Scientist: The target is Tegacovirus non-structural protein 3a, possibly one domain of it: MDIVKSIYTSVDAVLDELDCAYFAVTLKVEFKTGKLLVCIGFGDTLLAAKDKAYAKLGLSIIEEVNSHIVV

The starting minibinder is: MERVKELQDEKMSKILREMIYLMVEGGEETVEEAFDIMDDLFERQAEVLVRLLKGEISEEEAERELERIFDEHERKMREVVDEVERQ

All structures and changes in binding here are predicted, not measured.

What's the likely effect of D9S/E43R on the binder?

Colleague: Likely no real change. On the binder's first helix, D9 rests against target Y8, which the shorter serine only grazes. On the second, E43 lies against target L47, which arginine hardly reaches. Neither contact seems essential, and the starting design remains the incumbent.

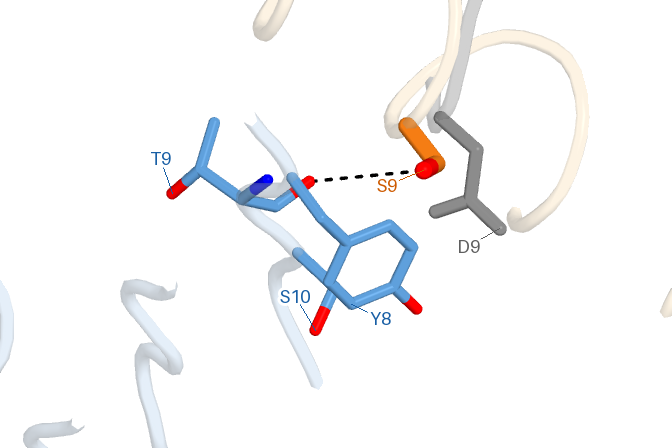
D9S is shown near target Y8, T9 and S10, with the old side chain gray, the new one orange and target residues blue. Each close-up shows one of several predicted models, with close polar atoms joined by dashes; the description keeps to bonds found in a majority of the models.

Scientist: Tell me whether M12L/S13D/A46E leaves binding better or worse than the incumbent's.

Colleague: Better, by prediction. Leucine at 12 keeps methionine's contact with target T9 and adds V11. Binder S13 only skims that target strand, whereas aspartate packs against its Y8 and hydrogen-bonds to both the backbone and side chain of T9. Glutamate at 46 keeps alanine's contacts with target F23 and L46, reaches T45 and bonds to the L46 backbone.

Carboxylates are good hydrogen-bond acceptors, so these two may anchor both helices, though the credit can't be divided. All three mutations carry forward.

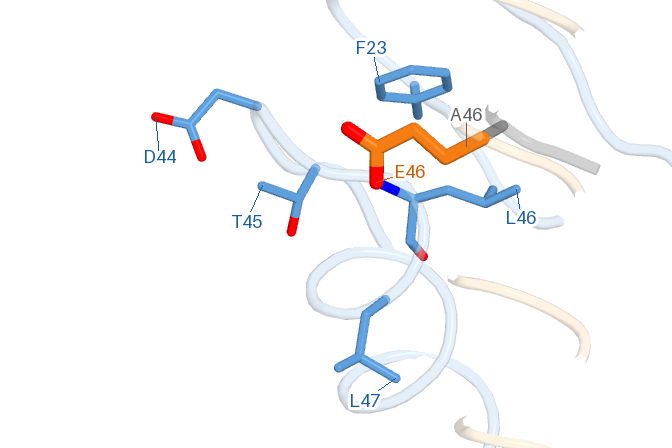
A46E is shown beside target F23, T45 and L46.

Scientist: Would I20Q/L53P/K54E make the binder better?

Colleague: Probably not; it looks far worse, with no reliable bound arrangement. Binder I20 normally sits among target V4, V29 and I61, and binder L53 covers target A13, V14 and L15. Glutamine makes the first site polar, while proline could distort the helix at the second. Binder K54 makes little contact, so its charge reversal is a less obvious suspect.

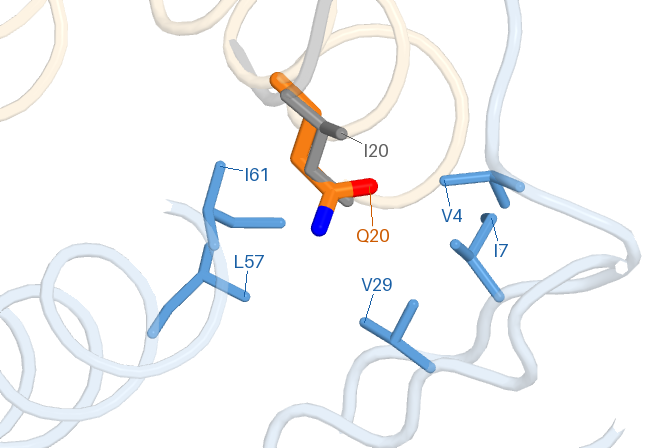
I20Q is overlaid on the incumbent's pose near target V4, V29 and I61.

Scientist: Can the L12F/I20E/V24A candidate out-bind the incumbent?

Colleague: No, it is predicted to fall far short, and it too has no convincing placement on the target. Glutamate would put a charge in the nonpolar site that binder I20 fills, which is usually costly. Alanine could lose valine's contact with target V65, and phenylalanine might crowd target T9 and V11, where leucine fits. Any of these may contribute.

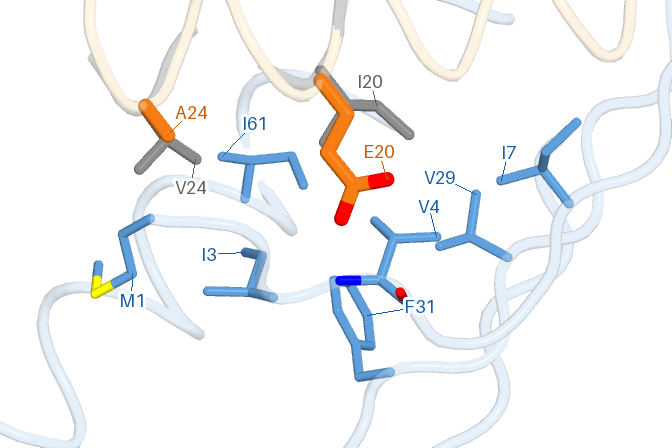
I20E and V24A are overlaid on the incumbent's pose near target I3, V4, V29 and I61.

Scientist: Does L16E/V24S weaken binding?

Colleague: Yes, the predicted loss is large. Binder L16 nestles against target I7, L27 and Y54. Glutamate gives up target I7 and gains a hydrogen bond to Y54, probably too little to repay stripping water from a charge. Serine at 24 also loosens valine's contact with target V65.

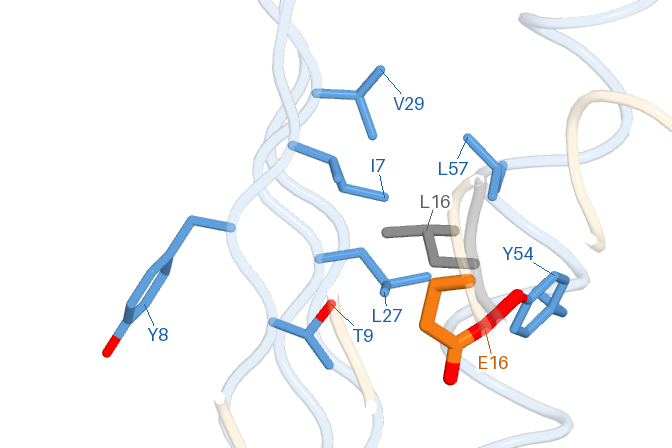
L16E is shown among target I7, T9, L27 and Y54.

Scientist: Does the D9S/E46K candidate lose affinity for the target?

Colleague: Yes, predicted affinity drops. Lysine still lies against target F23 and L46 but loses glutamate's T45 contact and backbone hydrogen bond, plausibly because its charged amine cannot accept one. At binder position 9, serine trades aspartate's bond to the backbone of target V11 for one to that of T9. D9S also appears in the earlier tie, which casts more suspicion on lysine.

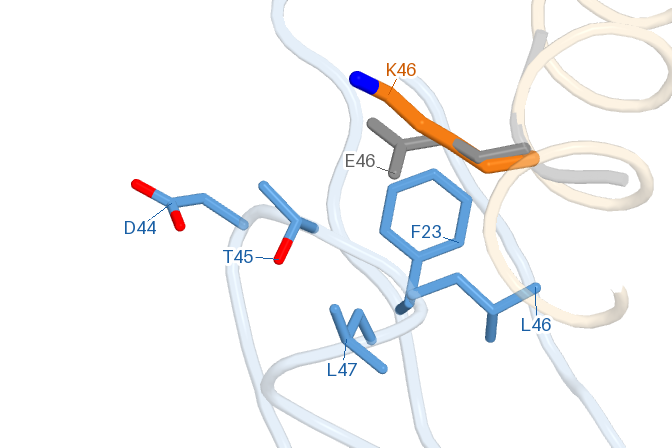
E46K is shown next to target F23, T45 and L46.

Scientist: What's the likely effect of D13L/I20V?

Colleague: Likely no real change, so neither is kept. Leucine at 13 gives up the hydrogen bonds to target T9 and leans on I7. Valine at 20 touches target M1 and I7 in place of V4, V29 and I61. New packing may offset the lost bonds, and valine, unlike glutamine or glutamate, keeps position 20 hydrophobic.

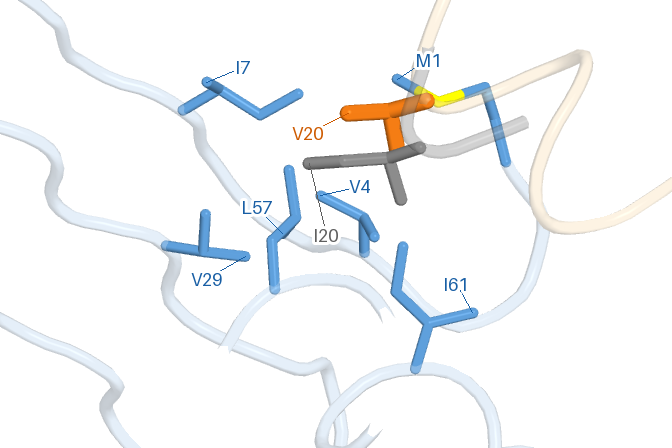
I20V is shown among target M1, V4, I7, V29 and I61.

Scientist: Tell me whether L12H/E25F/E43V binds better or worse than the incumbent.

Colleague: Neither; predicted binding is about equal. Histidine at 12 retains target V11 but loses T9. Phenylalanine at 25 gives up glutamate's hydrogen bond to the backbone of target M1, and valine at 43 only brushes target L47. These positions seem fairly tolerant, and the incumbent stands.

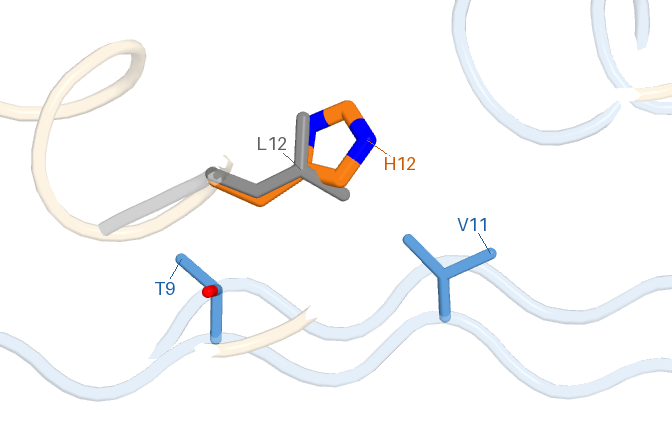
L12H is shown beside target T9 and V11.

Scientist: Would D13W/M38F/Q45Y make the binder better?

Colleague: Probably not; modelled binding looks unchanged. Tryptophan loses aspartate's bonds to target T9 and makes little contact of its own. Phenylalanine at 38 meets target K50 and Y54 as methionine does, while tyrosine at 45 keeps target L46 and adds V11. Gains and losses may cancel, and none of the three is adopted.

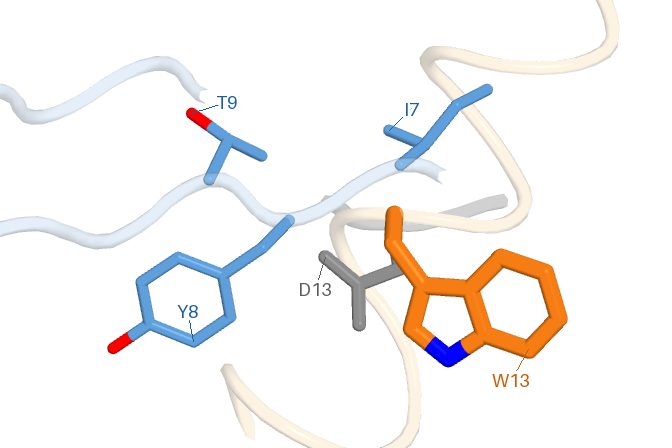
D13W is shown alongside target I7, Y8 and T9.

Scientist: Can the D13N/L16N candidate out-bind the incumbent?

Colleague: No, it is expected to fall short. Asparagine at 13 reproduces aspartate's contacts, which points toward position 16. There, leucine's packing against target I7, L27 and Y54 gives way to hydrogen bonds with T9 and Y54. As with glutamate, polar bonds seem a poor exchange for a nonpolar fit.

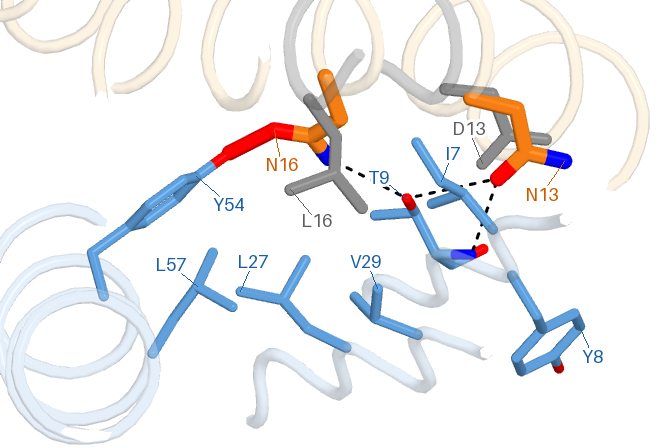
L16N and D13N are shown with target I7, Y8, T9, L27 and Y54.

Scientist: Does D9S/F42Y weaken binding?

Colleague: No, it strengthens predicted binding, and both mutations join the incumbent. Serine again moves position 9's hydrogen bond from the backbone of target V11 to that of T9. Tyrosine at 42 sits against target L46 and K50, just as phenylalanine does. Since the other D9S candidates bring no gain, tyrosine is the likelier contributor, but the contacts don't explain the improvement.

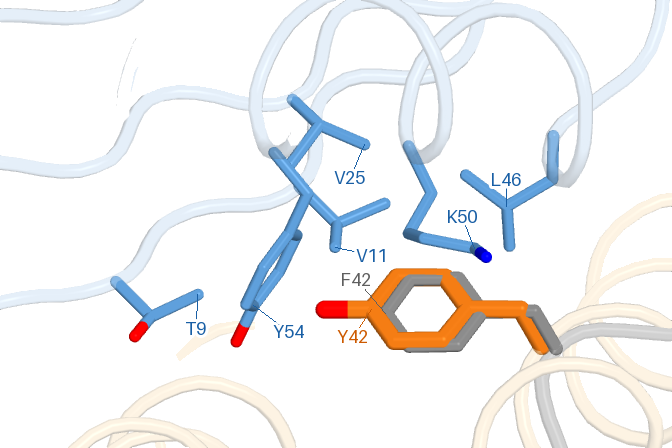
F42Y is shown among target V25, L46, K50 and Y54.

Scientist: Does the E25V/M38Y candidate lose affinity for the target?

Colleague: Yes, computed affinity falls. Valine at 25 cannot make glutamate's hydrogen bond to the backbone of target M1, and tyrosine at 38 keeps methionine's contact with target Y54. Yet phenylalanine at either position appears in a tie, with E25F losing that same bond. The tyrosine hydroxyl may be awkward to accommodate, but the cause is unclear.

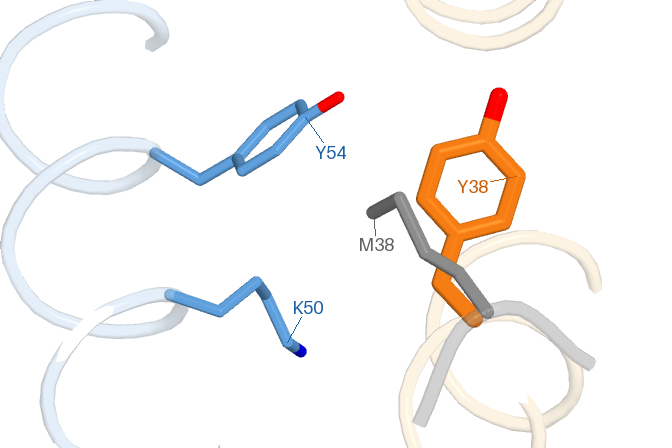
M38Y is shown near target K50 and Y54.

Scientist: What's the likely effect of Y42F/E46A?

Colleague: Likely a large loss in binding. Both mutations restore starting residues. Phenylalanine retains target L46 and K50, while alanine loses target T45 and the bond to the L46 backbone. Binder D13 also loses a bond to target T9. This supports keeping binder Y42 and E46, without showing how much each contributes.

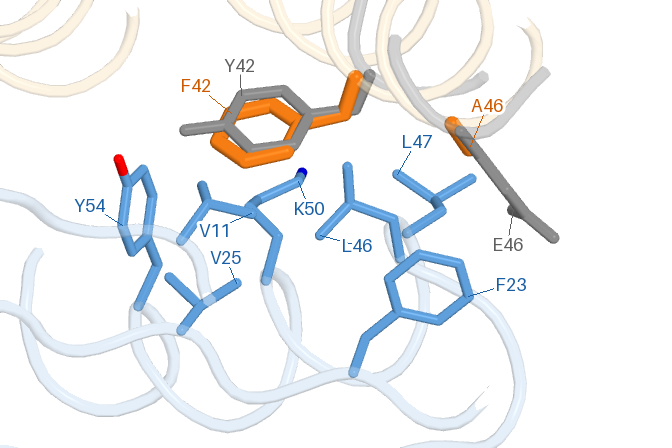
Y42F and E46A are shown with target F23, L46, K50 and Y54.

Scientist: Tell me whether D13S/L16W/L53V leaves binding better or worse than the incumbent's.

Colleague: Much worse, as modelled. Tryptophan at 16 loses target I7 but reaches T9, K50 and L57, and its bulk may disturb the fit despite the wider contact. Serine at 13 keeps the bond to the backbone of target T9 but not to its side chain. The shorter valine at 53 loses target V14. The blame could be shared.

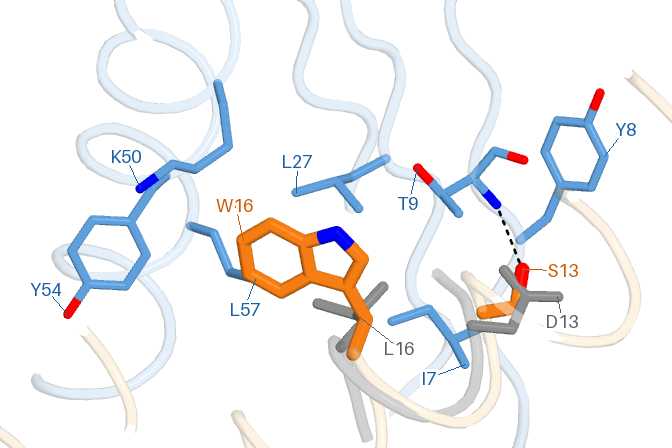
L16W and D13S are shown among target I7, T9, L27, K50, Y54 and L57.

Scientist: Would M23N/E46Y/L49E make the binder better?

Colleague: Probably not; it looks far worse. Binder M23 covers target L57 and I61, whereas asparagine finds no lasting contact. Tyrosine at 46 keeps glutamate's neighbors but lacks its backbone hydrogen bond. Binder L49 makes only glancing contacts, yet glutamate there brings a charge near target F23 and close to a largely nonpolar surface. Each could be costly.

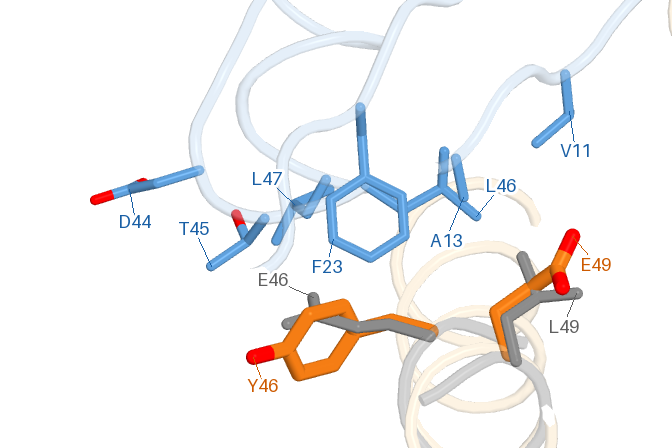
E46Y and L49E are shown near target A13, F23, T45 and L46.

Scientist: Can the R17Y/M19L candidate out-bind the incumbent?

Colleague: Yes, it is predicted to, and both mutations carry forward. Tyrosine at 17 replaces arginine's salt bridge to target D2 with a hydrogen bond, keeps I7 and adds V4. A ring tipped with a hydroxyl may suit that mix of nonpolar and charged neighbors. Leucine at 19 retains methionine's contact with target Y54, which binder Y42 now also touches and hydrogen-bonds to. Either mutation could drive the gain.

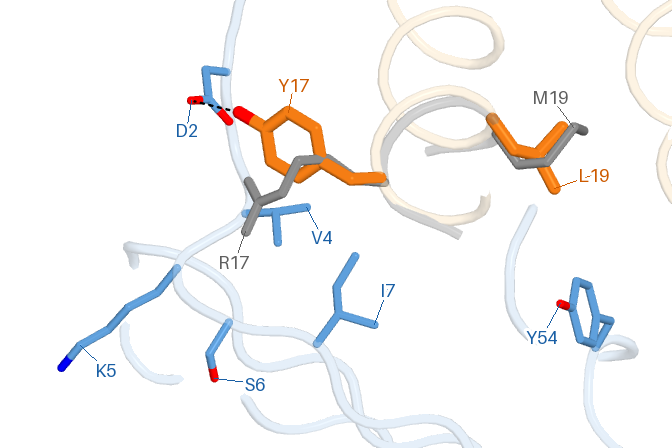
R17Y and M19L are shown with target D2, V4, I7 and Y54.

Scientist: Does L19K/Q45R weaken binding?

Colleague: Yes, sharply, in the prediction. Lysine still reaches target Y54, and arginine lies against target L46, which glutamine only skims. However, both bring positive charge to largely nonpolar surroundings, where shedding water is probably expensive. Binder Y17 also loses its hold on target D2 and V4.

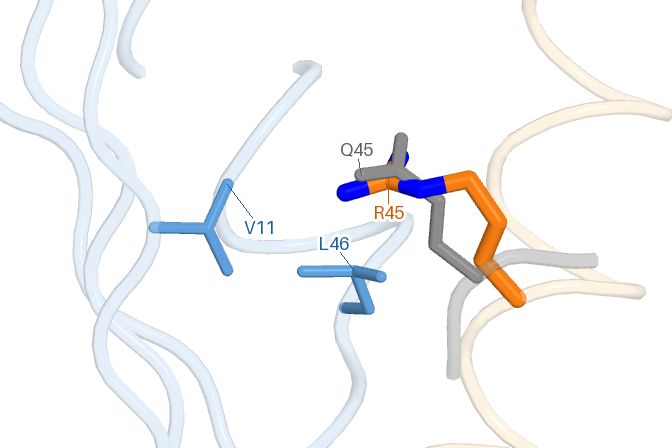
Q45R is shown beside target V11 and L46.

Scientist: Does the D13Y/D39W candidate lose affinity for the target?

Colleague: Yes, a large loss is expected. Tyrosine at 13 keeps target I7 but loses Y8 and the bonds to T9. Tryptophan at 39 keeps target L47 and removes a like-charge pairing with D51, but sacrifices the salt bridge to K50. Because leucine and tryptophan at 13 both appear in ties, the lost bridge or added bulk at 39 is the stronger suspect.

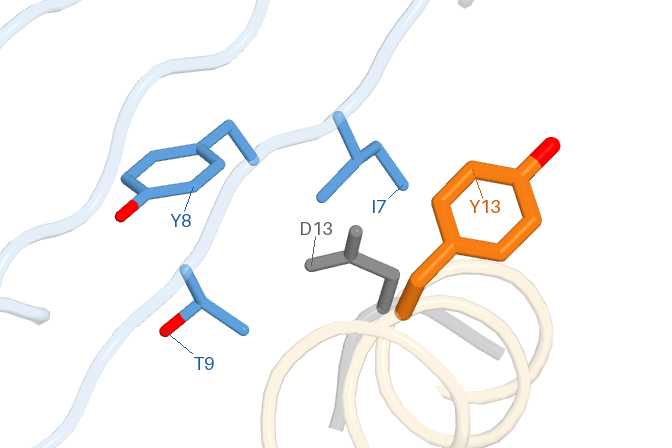
D13Y is shown alongside target I7, Y8 and T9.

Scientist: Which design comes out best overall?

Colleague: The one carrying D9S/M12L/S13D/R17Y/M19L/F42Y/A46E. It is predicted to bind far better than the start, with a confidently modelled interface. Its sequence is: MERVKELQSEKLDKILYELIYLMVEGGEETVEEAFDIMDDLYERQEEVLVRLLKGEISEEEAERELERIFDEHERKMREVVDEVERQ

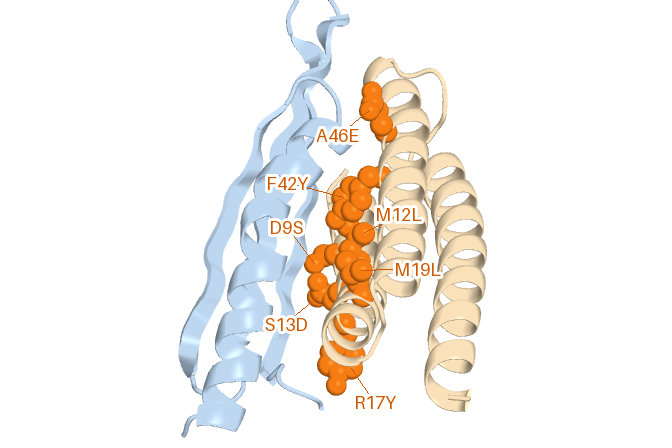
The final complex is shown with the target pale blue, the binder pale orange and side chains that differ from the start as orange spheres.

Scientist: What does this target want from a binder?

Colleague: The predictions favor a hydrophobic face of moderately sized side chains. Binder L16 fits against target I7, L27 and Y54, and binder L19 also meets target Y54. Binder I20, M23 and V24 cover the patch around target V4, L57, I61 and V65, while binder L53 covers target A13 to L15.

Around that face, they favor acidic side chains with specific partners: binder E46 with the backbone of target L46, binder D39 with target K50 and, more replaceably, binder D13 with target T9. Tyrosines combine packing with hydrogen bonding, from binder position 17 to target D2 and from 42 to target Y54.

They disfavor polar or charged residues at binder positions 16 and 20, tryptophan at 16 or 39, positive charge at 19 and 45, proline or valine at 53, and replacing E46. These mutations all come in combinations, so each single-position preference remains an inference.